Scientist: The surface our binder covers on protein-glutamate methylesterase is largely helical, bordered by strands and loops. The binder itself is a helical miniprotein of 63 residues.

The target sequence is: MQDTSADLKNVVAIGASAGGVRAICDLIKERPAHLDAPIVIAVHSLPDSQLTEVLQAITPLPVKKVEDGDVLQNGCIHVVPGAKHVFFQNGALKLSQLVHDSGFRPSIDALFMTMAAEYGDRAVAVVLSGTLKDGMRGAQVIFDVGGRTIVQDPREAAFDGMPNSIIFNDHPEKVLPAADLGRWLTQELGETE

The starting binder is: LHPTLYRLALRLIALMRRIVRAQNIMEANPVGSREYEDAKRALNAAAAEGDRVEEETKRVKRQ

Modelled complex:
């Protein structure tokens, strides 16, 4: 099977925490049958959520739970297991269970920064509901290398800490309700039939 | 693109690559081994430098 990850026009990563599952569902619900990008979803939640099954029920796009070494598939939604961290590495997804409590945190920031390293200005970071600052540094890096950052409207988010950290510290291209972010992604990245 | 912010972003990317490399080493070696502990120290050093680069980034954005 030929690996096509090097030919990807865009790569989307979605980071969230508290209230994030609802926001992701709202975003994914508004998507078309076609998207010219893979989507990687990382949510700080308890393990064994049925997020993969829930999302598959509301979108025609293939939804799969990430396994270590999985290759990005265009038009596929890759869901990170809740107990693990994920990185982009060599056109694939690398999982890790290591916990690091230093100031330079690995979780959503690492996902976004490794996406920026692999894809540059093709990187699209989406930040939804959450209470932490995780993802702020990564989103800044994505913007600064020419990638795109979009954020859930804090007035809609169940927990506005993550959205606000991006808004106050960076330049998100869009600040919209989750459903409208889904429509925006469709318009911007849905050129392929 | 802002040239200084772009350069600082490239530094953060390089630091993240070092962190990922250190994590790969830690996963390939037993906890407590010399290789594991050296990689853990390298990871923590890169993370600390990342914090300093972020502070410089904030300073540049406030200008």
């Amino acid at each position: 099977m030929q690996d096509t990850s090097a030919d990807l026009k865009n790569v989307v990563a979605i980071g969230a925490s508290a209230g994030g599952v609802r926001a992701i569902c709202d975003l994914i619900k508004e998507r078309p049958a076609h998207l010219d990008a893979p989507i990687v979803i990382a949510v700080h939640s308890l393990p064994d959520s049925q997020l993969t099954e829930v999302l598959q029920a509301i979108t025609p796009l293939p939804v799969k739970k990430v396994e270590d070494g999985d290759v990005l598939q265009n038009g596929c939604i890759h869901v990170v297991p809740g107990a693990k961290h994920v990185f982009f590495q060599n056109g694939a997804l690398k999982l890790s269970q290591l916990v690091h409590d230093s100031g330079f945190r690995p979780s959503i920031d690492a996902l976004f920064m490794t996406m920026a390293a692999e894809y540059g200005d093709r990187a699209v970071a989406v930040v939804l509901s959450g209470t932490l600052k995780d993802g702020m540094r990564g989103a800044q890096v994505i913007f600064d290398v020419g990638g795109r950052t979009i954020v859930q409207d804090p007035r809609e988010a169940a927990f506005d800490g993550m959205p606000n950290s991006i808004i106050f510290n960076d330049h998100p291209e869009k600040v919209l309700p989750a459903a409208d972010l889904g429509r925006w992604l469709t318009q911007e990245l849905g050129e392929t039939e | 693109l802002h040239p200084t912010l772009y350069r600082l972003a490239l530094r953060l990317i390089a630091l993240m690559r070092r962190i990922v490399r250190a994590q790969n080493i830690m996963e390939a070696n037993p906890v407590g081994s010399r290789e594991y502990e050296d990689a853990k120290r390298a990871l923590n050093a890169a993370a600390a430098e990342g914090d300093r680069v972020e502070e410089e980034t904030k300073r540049v954005k406030r200008q």

How are the candidates compared?

Colleague: All structures and outcomes here are computed, not measured, with effects on binding judged from the predicted interfaces. Each candidate adds an edit to the best design so far and is compared with it.

Scientist: What happens with E54F, in the binder's second helix?

Colleague: It scores far above the start and is carried forward. The starting design has no reliable placement on the target, whereas this candidate settles with its Phe54 against target Met136 and Arg137. An aromatic ring probably suits the methionine and the hydrocarbon stem of the arginine better than a charged glutamate does.

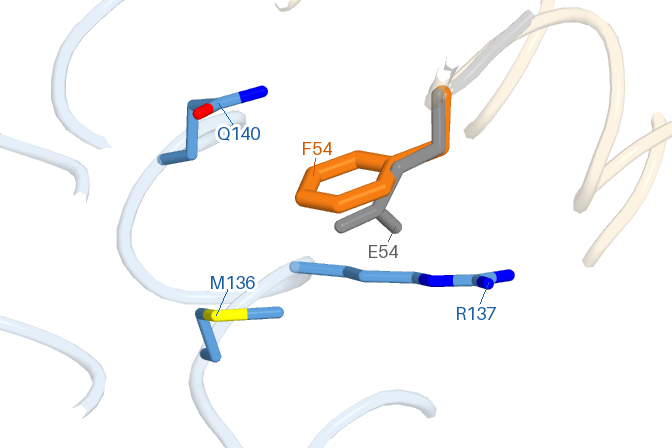
E54F beside target Met136, Arg137 and Gln140, with the old side chain in gray, the new one in orange and target residues in blue. Only one of the repeated predictions is pictured each time, with dashes for its possible hydrogen bonds; the discussion ignores those that don't recur across predictions.

Scientist: And A9K, in the first helix?

Colleague: That edit is predicted to be strongly deleterious. Binder Ala9 rests against target Val141, and with lysine there the binding arrangement becomes uncertain. A long, charged side chain may be hard to accommodate so close to a nonpolar surface.

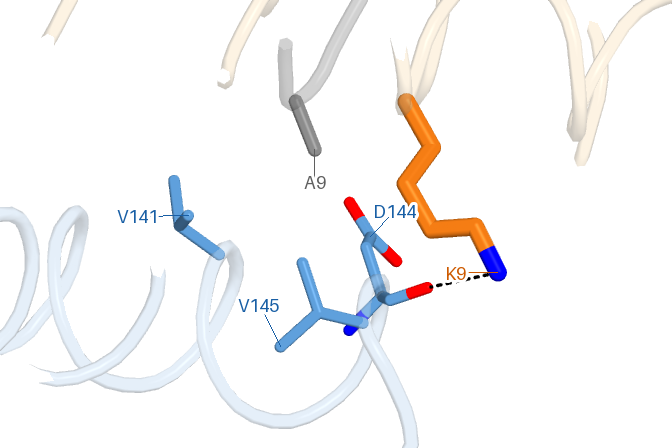
A9K with target Val141, Asp144 and Val145.

Scientist: What about A9I at the same position?

Colleague: It also scores far below the best design so far. Alanine's contact with target Val141 again gives way to an uncertain placement. Since isoleucine is nonpolar, charge cannot explain both results, and limited room is the likelier cause.

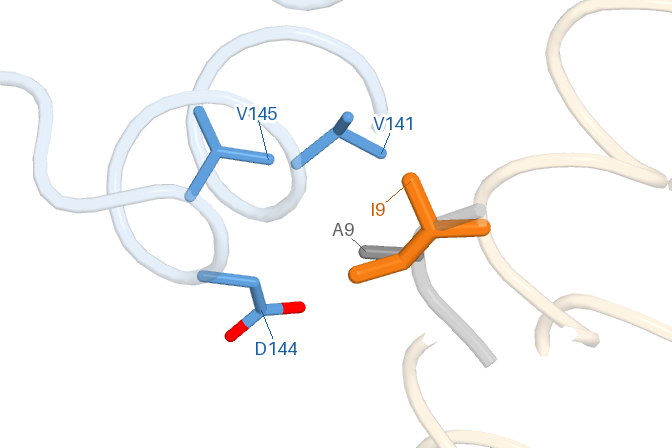
A9I alongside target Val141, Asp144 and Val145.

Scientist: How does V20T fare, further along the first helix?

Colleague: It underperforms badly in silico. Binder Val20 lies against target Phe87, while the threonine candidate cannot be positioned with confidence. Threonine has nearly the shape of valine but swaps a methyl for a hydroxyl, which suggests that the target's ring needs a nonpolar partner.

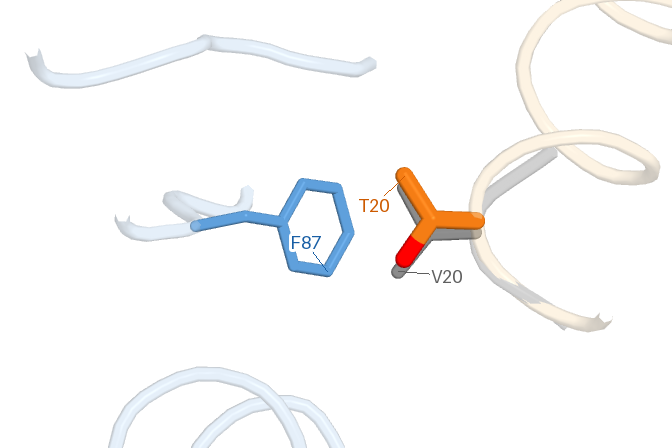
V20T near target Phe87, with the candidate laid onto the earlier design's pose.

Scientist: What does M26R do, near the end of that helix?

Colleague: The candidate scores far below the best design so far. Binder Met26 touches target His100 in a loop, and arginine instead forms a salt bridge with target Asp101. Meanwhile, binder Ala9 loses its contact with target Val141. The new charge pair may come at the cost of how the rest of the helix sits.

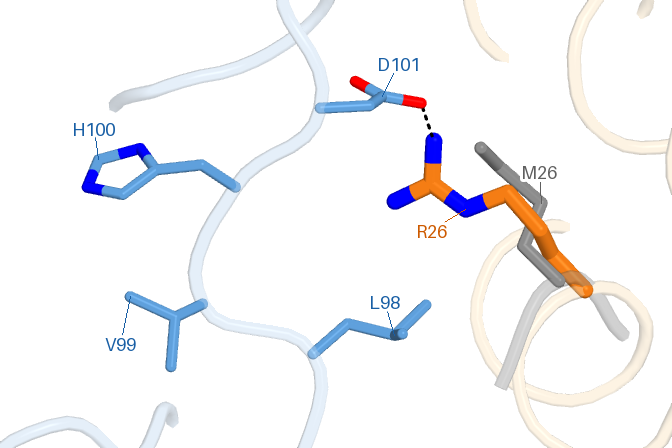
M26R with target Leu98, Val99, His100 and Asp101.

Scientist: Back in the second helix, what about F54I?

Colleague: It is predicted to be highly deleterious. Without binder Phe54 against target Met136 and Arg137, no dependable complex emerges. Isoleucine is hydrophobic too, so the reach or flat face of the ring seems to matter.

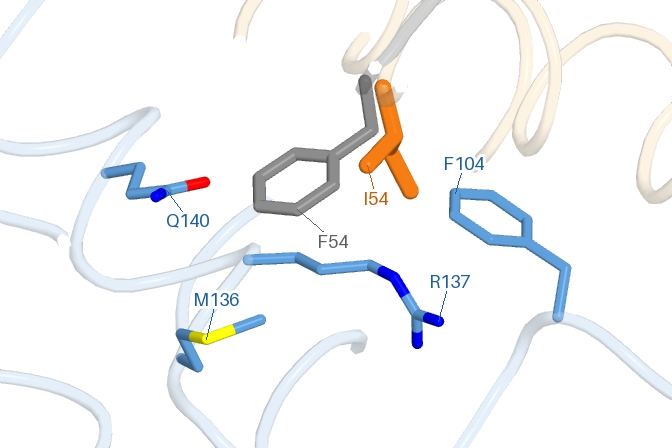
F54I among target Phe104, Met136, Arg137 and Gln140.

Scientist: And E27R, at the end of the first helix?

Colleague: That candidate underperforms by a wide margin in silico. Binder Glu27 makes a hydrogen bond to target Ser96, and with arginine the binder's position is unresolved. Glutamate can accept a hydrogen bond from the serine hydroxyl, a role that the longer, positive arginine presumably cannot fill.

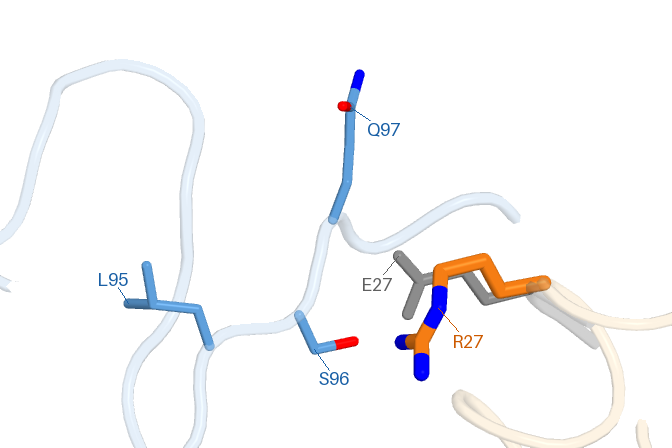
E27R near target Leu95, Ser96 and Gln97, with the candidate superimposed on the earlier design's pose.

Scientist: How does T57Y, in the second helix, compare?

Colleague: It scores far below the best design so far. Binder Thr57 only grazes target Gln140 and Asp144, yet tyrosine leaves the binder without a convincing placement. A light contact need not mean spare room, and the large ring may crowd this spot.

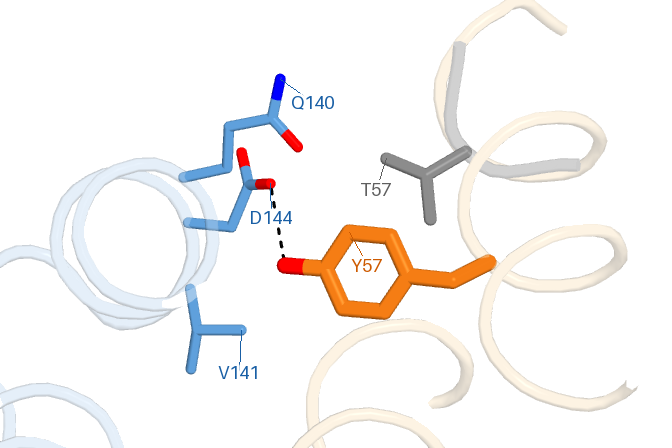
T57Y with target Gln140, Val141 and Asp144.

Scientist: What is the outcome for L43P, earlier in that helix?

Colleague: The edit is predicted to be deleterious. Binder Leu43 nestles against target His100 and Phe104, while proline merely brushes target Ser102. Elsewhere, binder Glu27 gains a salt bridge with target Lys94, and binder Phe54 trades target Met136 for Met113. Proline lacks the backbone hydrogen that a helix uses for bonding, so it may distort the binder as well as remove the leucine's packing.

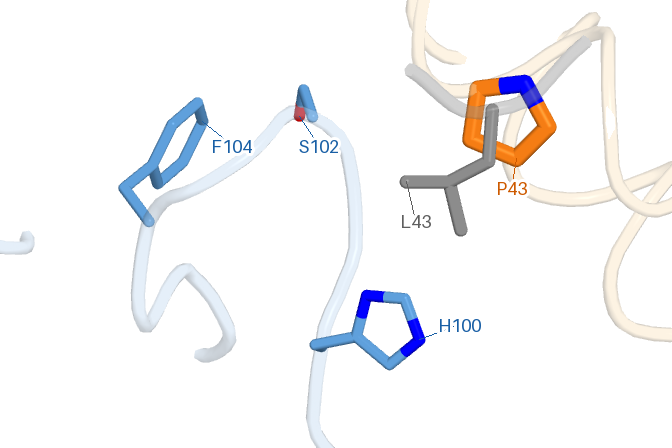
L43P beside target His100, Ser102 and Phe104.

Scientist: What about L12R, in the first helix?

Colleague: It outperforms the best design so far in silico and is kept alongside E54F. Like the leucine, binder Arg12 lies against target Val141, but it adds a hydrogen bond to target Gln140. Its long stem apparently preserves the packing while its tip finds a polar partner. That seems to outweigh both the nearby positive charge of target Arg137 and the loss of binder Lys61's contact with target Gln140.

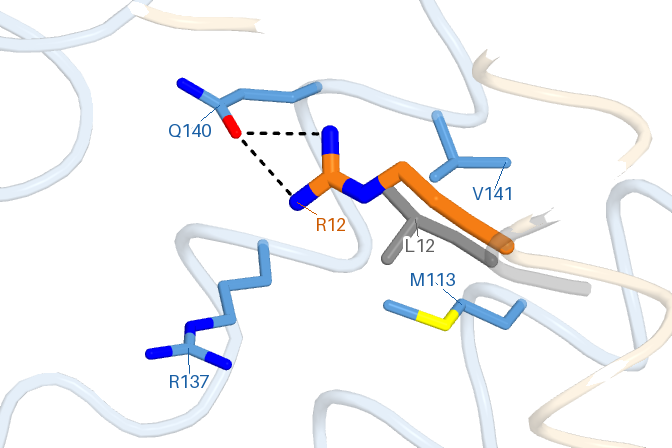
L12R with target Met113, Arg137, Gln140 and Val141.

Scientist: On that background, how does A9L do in the same helix?

Colleague: It scores far below the best design so far. Leucine extends the alanine's contact with target Val141 to target Asp144 and Val145. Binder Arg12 also gains a hydrogen bond to the backbone of target Arg137 and is no longer close to its charge. However, binder Tyr6 loses target Val145, and binder Ile13 loses target Ala116. As with lysine and isoleucine, extra bulk here probably keeps the helix from seating closely.

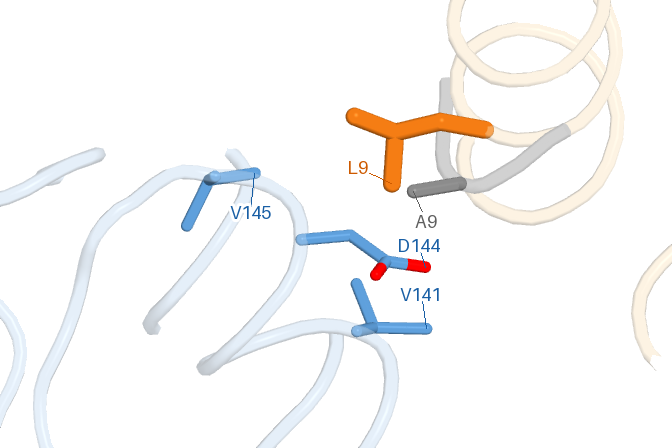
A9L next to target Val141, Asp144 and Val145.

Scientist: And I13L, one turn along?

Colleague: The edit is predicted to be strongly deleterious. Binder Ile13 sits against target Ala116, Ala117 and Val141. Leucine keeps those and adds target Met113, but binder Ala9 loses target Val141, and binder Arg12 is no longer near the charge of target Arg137. The different branching may shift the helix, though these contacts do not readily explain so large a drop.

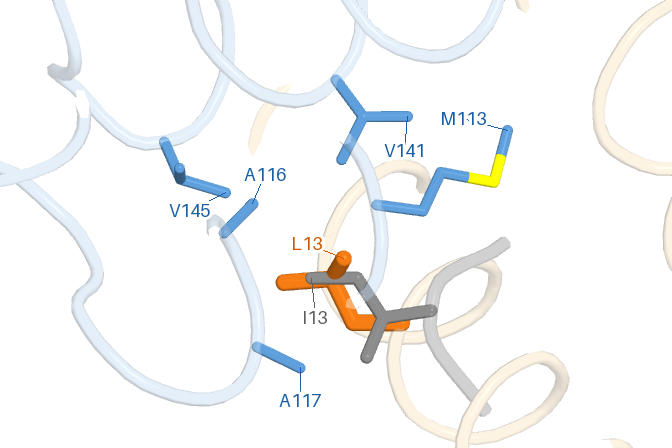
I13L among target Met113, Ala116, Ala117, Val141 and Val145.

Scientist: What does F54N do in the second helix?

Colleague: It underperforms heavily in silico. Asparagine retains the ring's contact with target Arg137 but loses target Met136, and the hydrogen bond from binder Arg12 to target Gln140 disappears. A short polar amide seems unable to cover the surface that phenylalanine does.

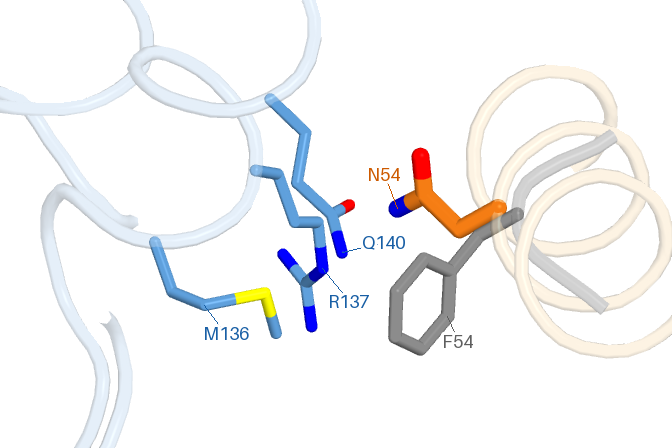
F54N with target Met136, Arg137 and Gln140.

Scientist: How about N24Q, in the first helix?

Colleague: This candidate scores above the best design so far, so N24Q joins E54F and L12R. Binder Asn24 scarcely reaches target Lys94, whereas glutamine lies against target Phe87 and makes a hydrogen bond to target Gln89. Binder Gln23 and Met26 also gain contacts with target Val99, as does binder Lys40 with target Asp101. The extra methylene probably brings the amide within reach of the strand and helps this end settle against the loop.

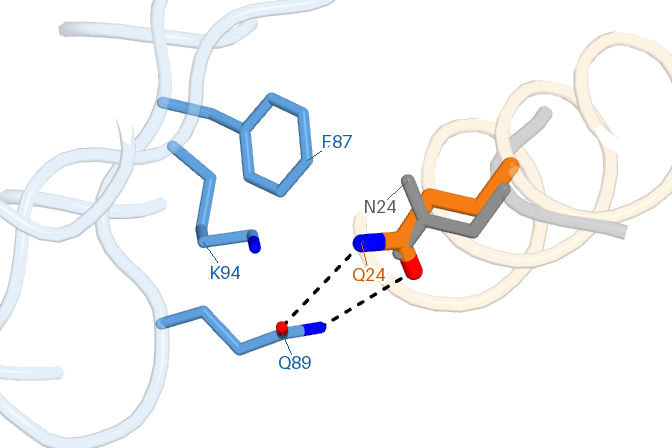
N24Q beside target Phe87, Gln89 and Lys94.

Scientist: What happens with F54L, in the second helix?

Colleague: It scores far below the best design so far. Binder Phe54 now covers target Met136, Arg137 and Gln140, of which leucine keeps only Arg137. Binder Leu5 loses target Asp144, binder Gln23 loses target Val99, and binder Arg12 is no longer close to the charge of target Arg137. Together with isoleucine and asparagine, this points to a need for the broad ring.

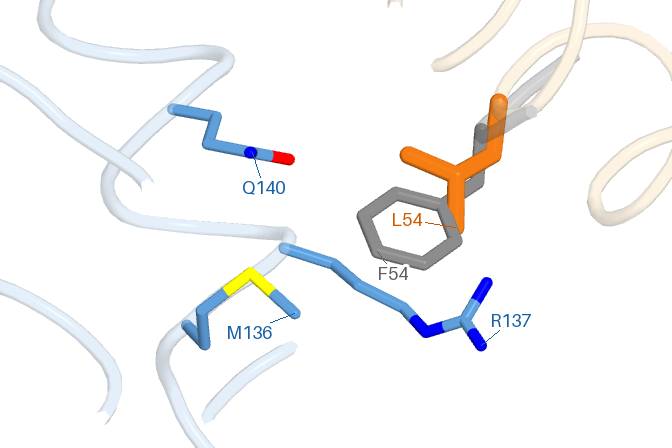
F54L alongside target Met136, Arg137 and Gln140.

Scientist: And M16K, in the middle of the first helix?

Colleague: That edit is predicted to be highly deleterious. Binder Met16 lies across target Asp109, Ala110 and Met113. Lysine keeps the alanine and methionine contacts but loses the aspartate, despite their opposite charges. Binder Leu5 and Gln23 also part from target Asp144 and Val99, respectively. Placing an unpaired charge against this largely nonpolar patch is probably costly.

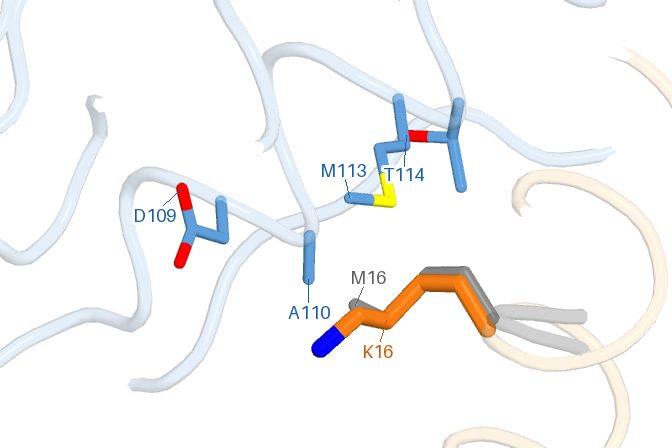
M16K with target Asp109, Ala110, Met113 and Thr114.

Scientist: Which design ranks highest overall?

Colleague: The one carrying E54F, L12R and N24Q, which scores far above the start and has a confidently predicted interface.

Its sequence is: LHPTLYRLALRRIALMRRIVRAQQIMEANPVGSREYEDAKRALNAAAAEGDRVFEETKRVKRQ

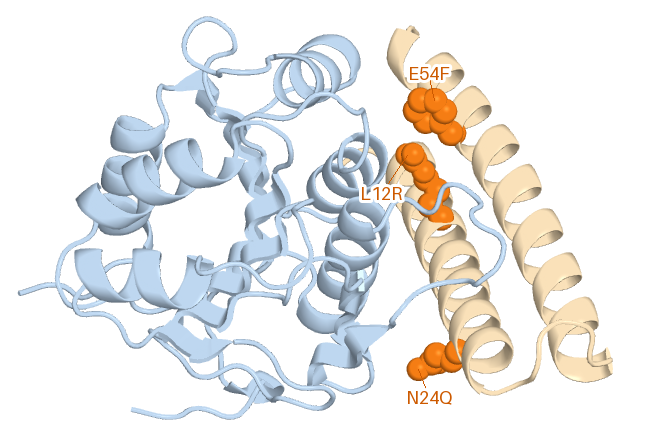
The whole final complex, with the target in pale blue, the binder in pale orange and the side chains changed by E54F, L12R and N24Q as orange spheres.

Scientist: So what does this target want from a binder?

Colleague: The predictions favor a closely fitted, mostly nonpolar face on the binder's first helix. That means a small Ala9 against target Val141, Ile13 over target Ala116 and Ala117, Met16 across target Ala110 and Met113, and Val20 against target Phe87. On the binder's second helix they favor the aromatic Phe54 over target Met136 and Arg137, which brings the largest predicted gain.

Around that core, they favor polar side chains long enough to both pack and form hydrogen bonds: binder Arg12 with target Gln140, binder Gln24 with target Gln89, and binder Glu27 with target Ser96. The modelled complex also has salt bridges from binder Lys40 to target Asp101, binder Asp51 to target Arg137, and binder Lys61 to target Asp144 and Asp170, though no candidate tests these directly.

In the binder, the predictions disfavor extra bulk at positions 9 and 57, leucine at 13, lysine at 16, threonine at 20, arginine at 26 or 27, proline at 43, and loss of the ring at 54. A new contact is best judged by what happens across the whole interface, since several candidates gain one locally and still score lower.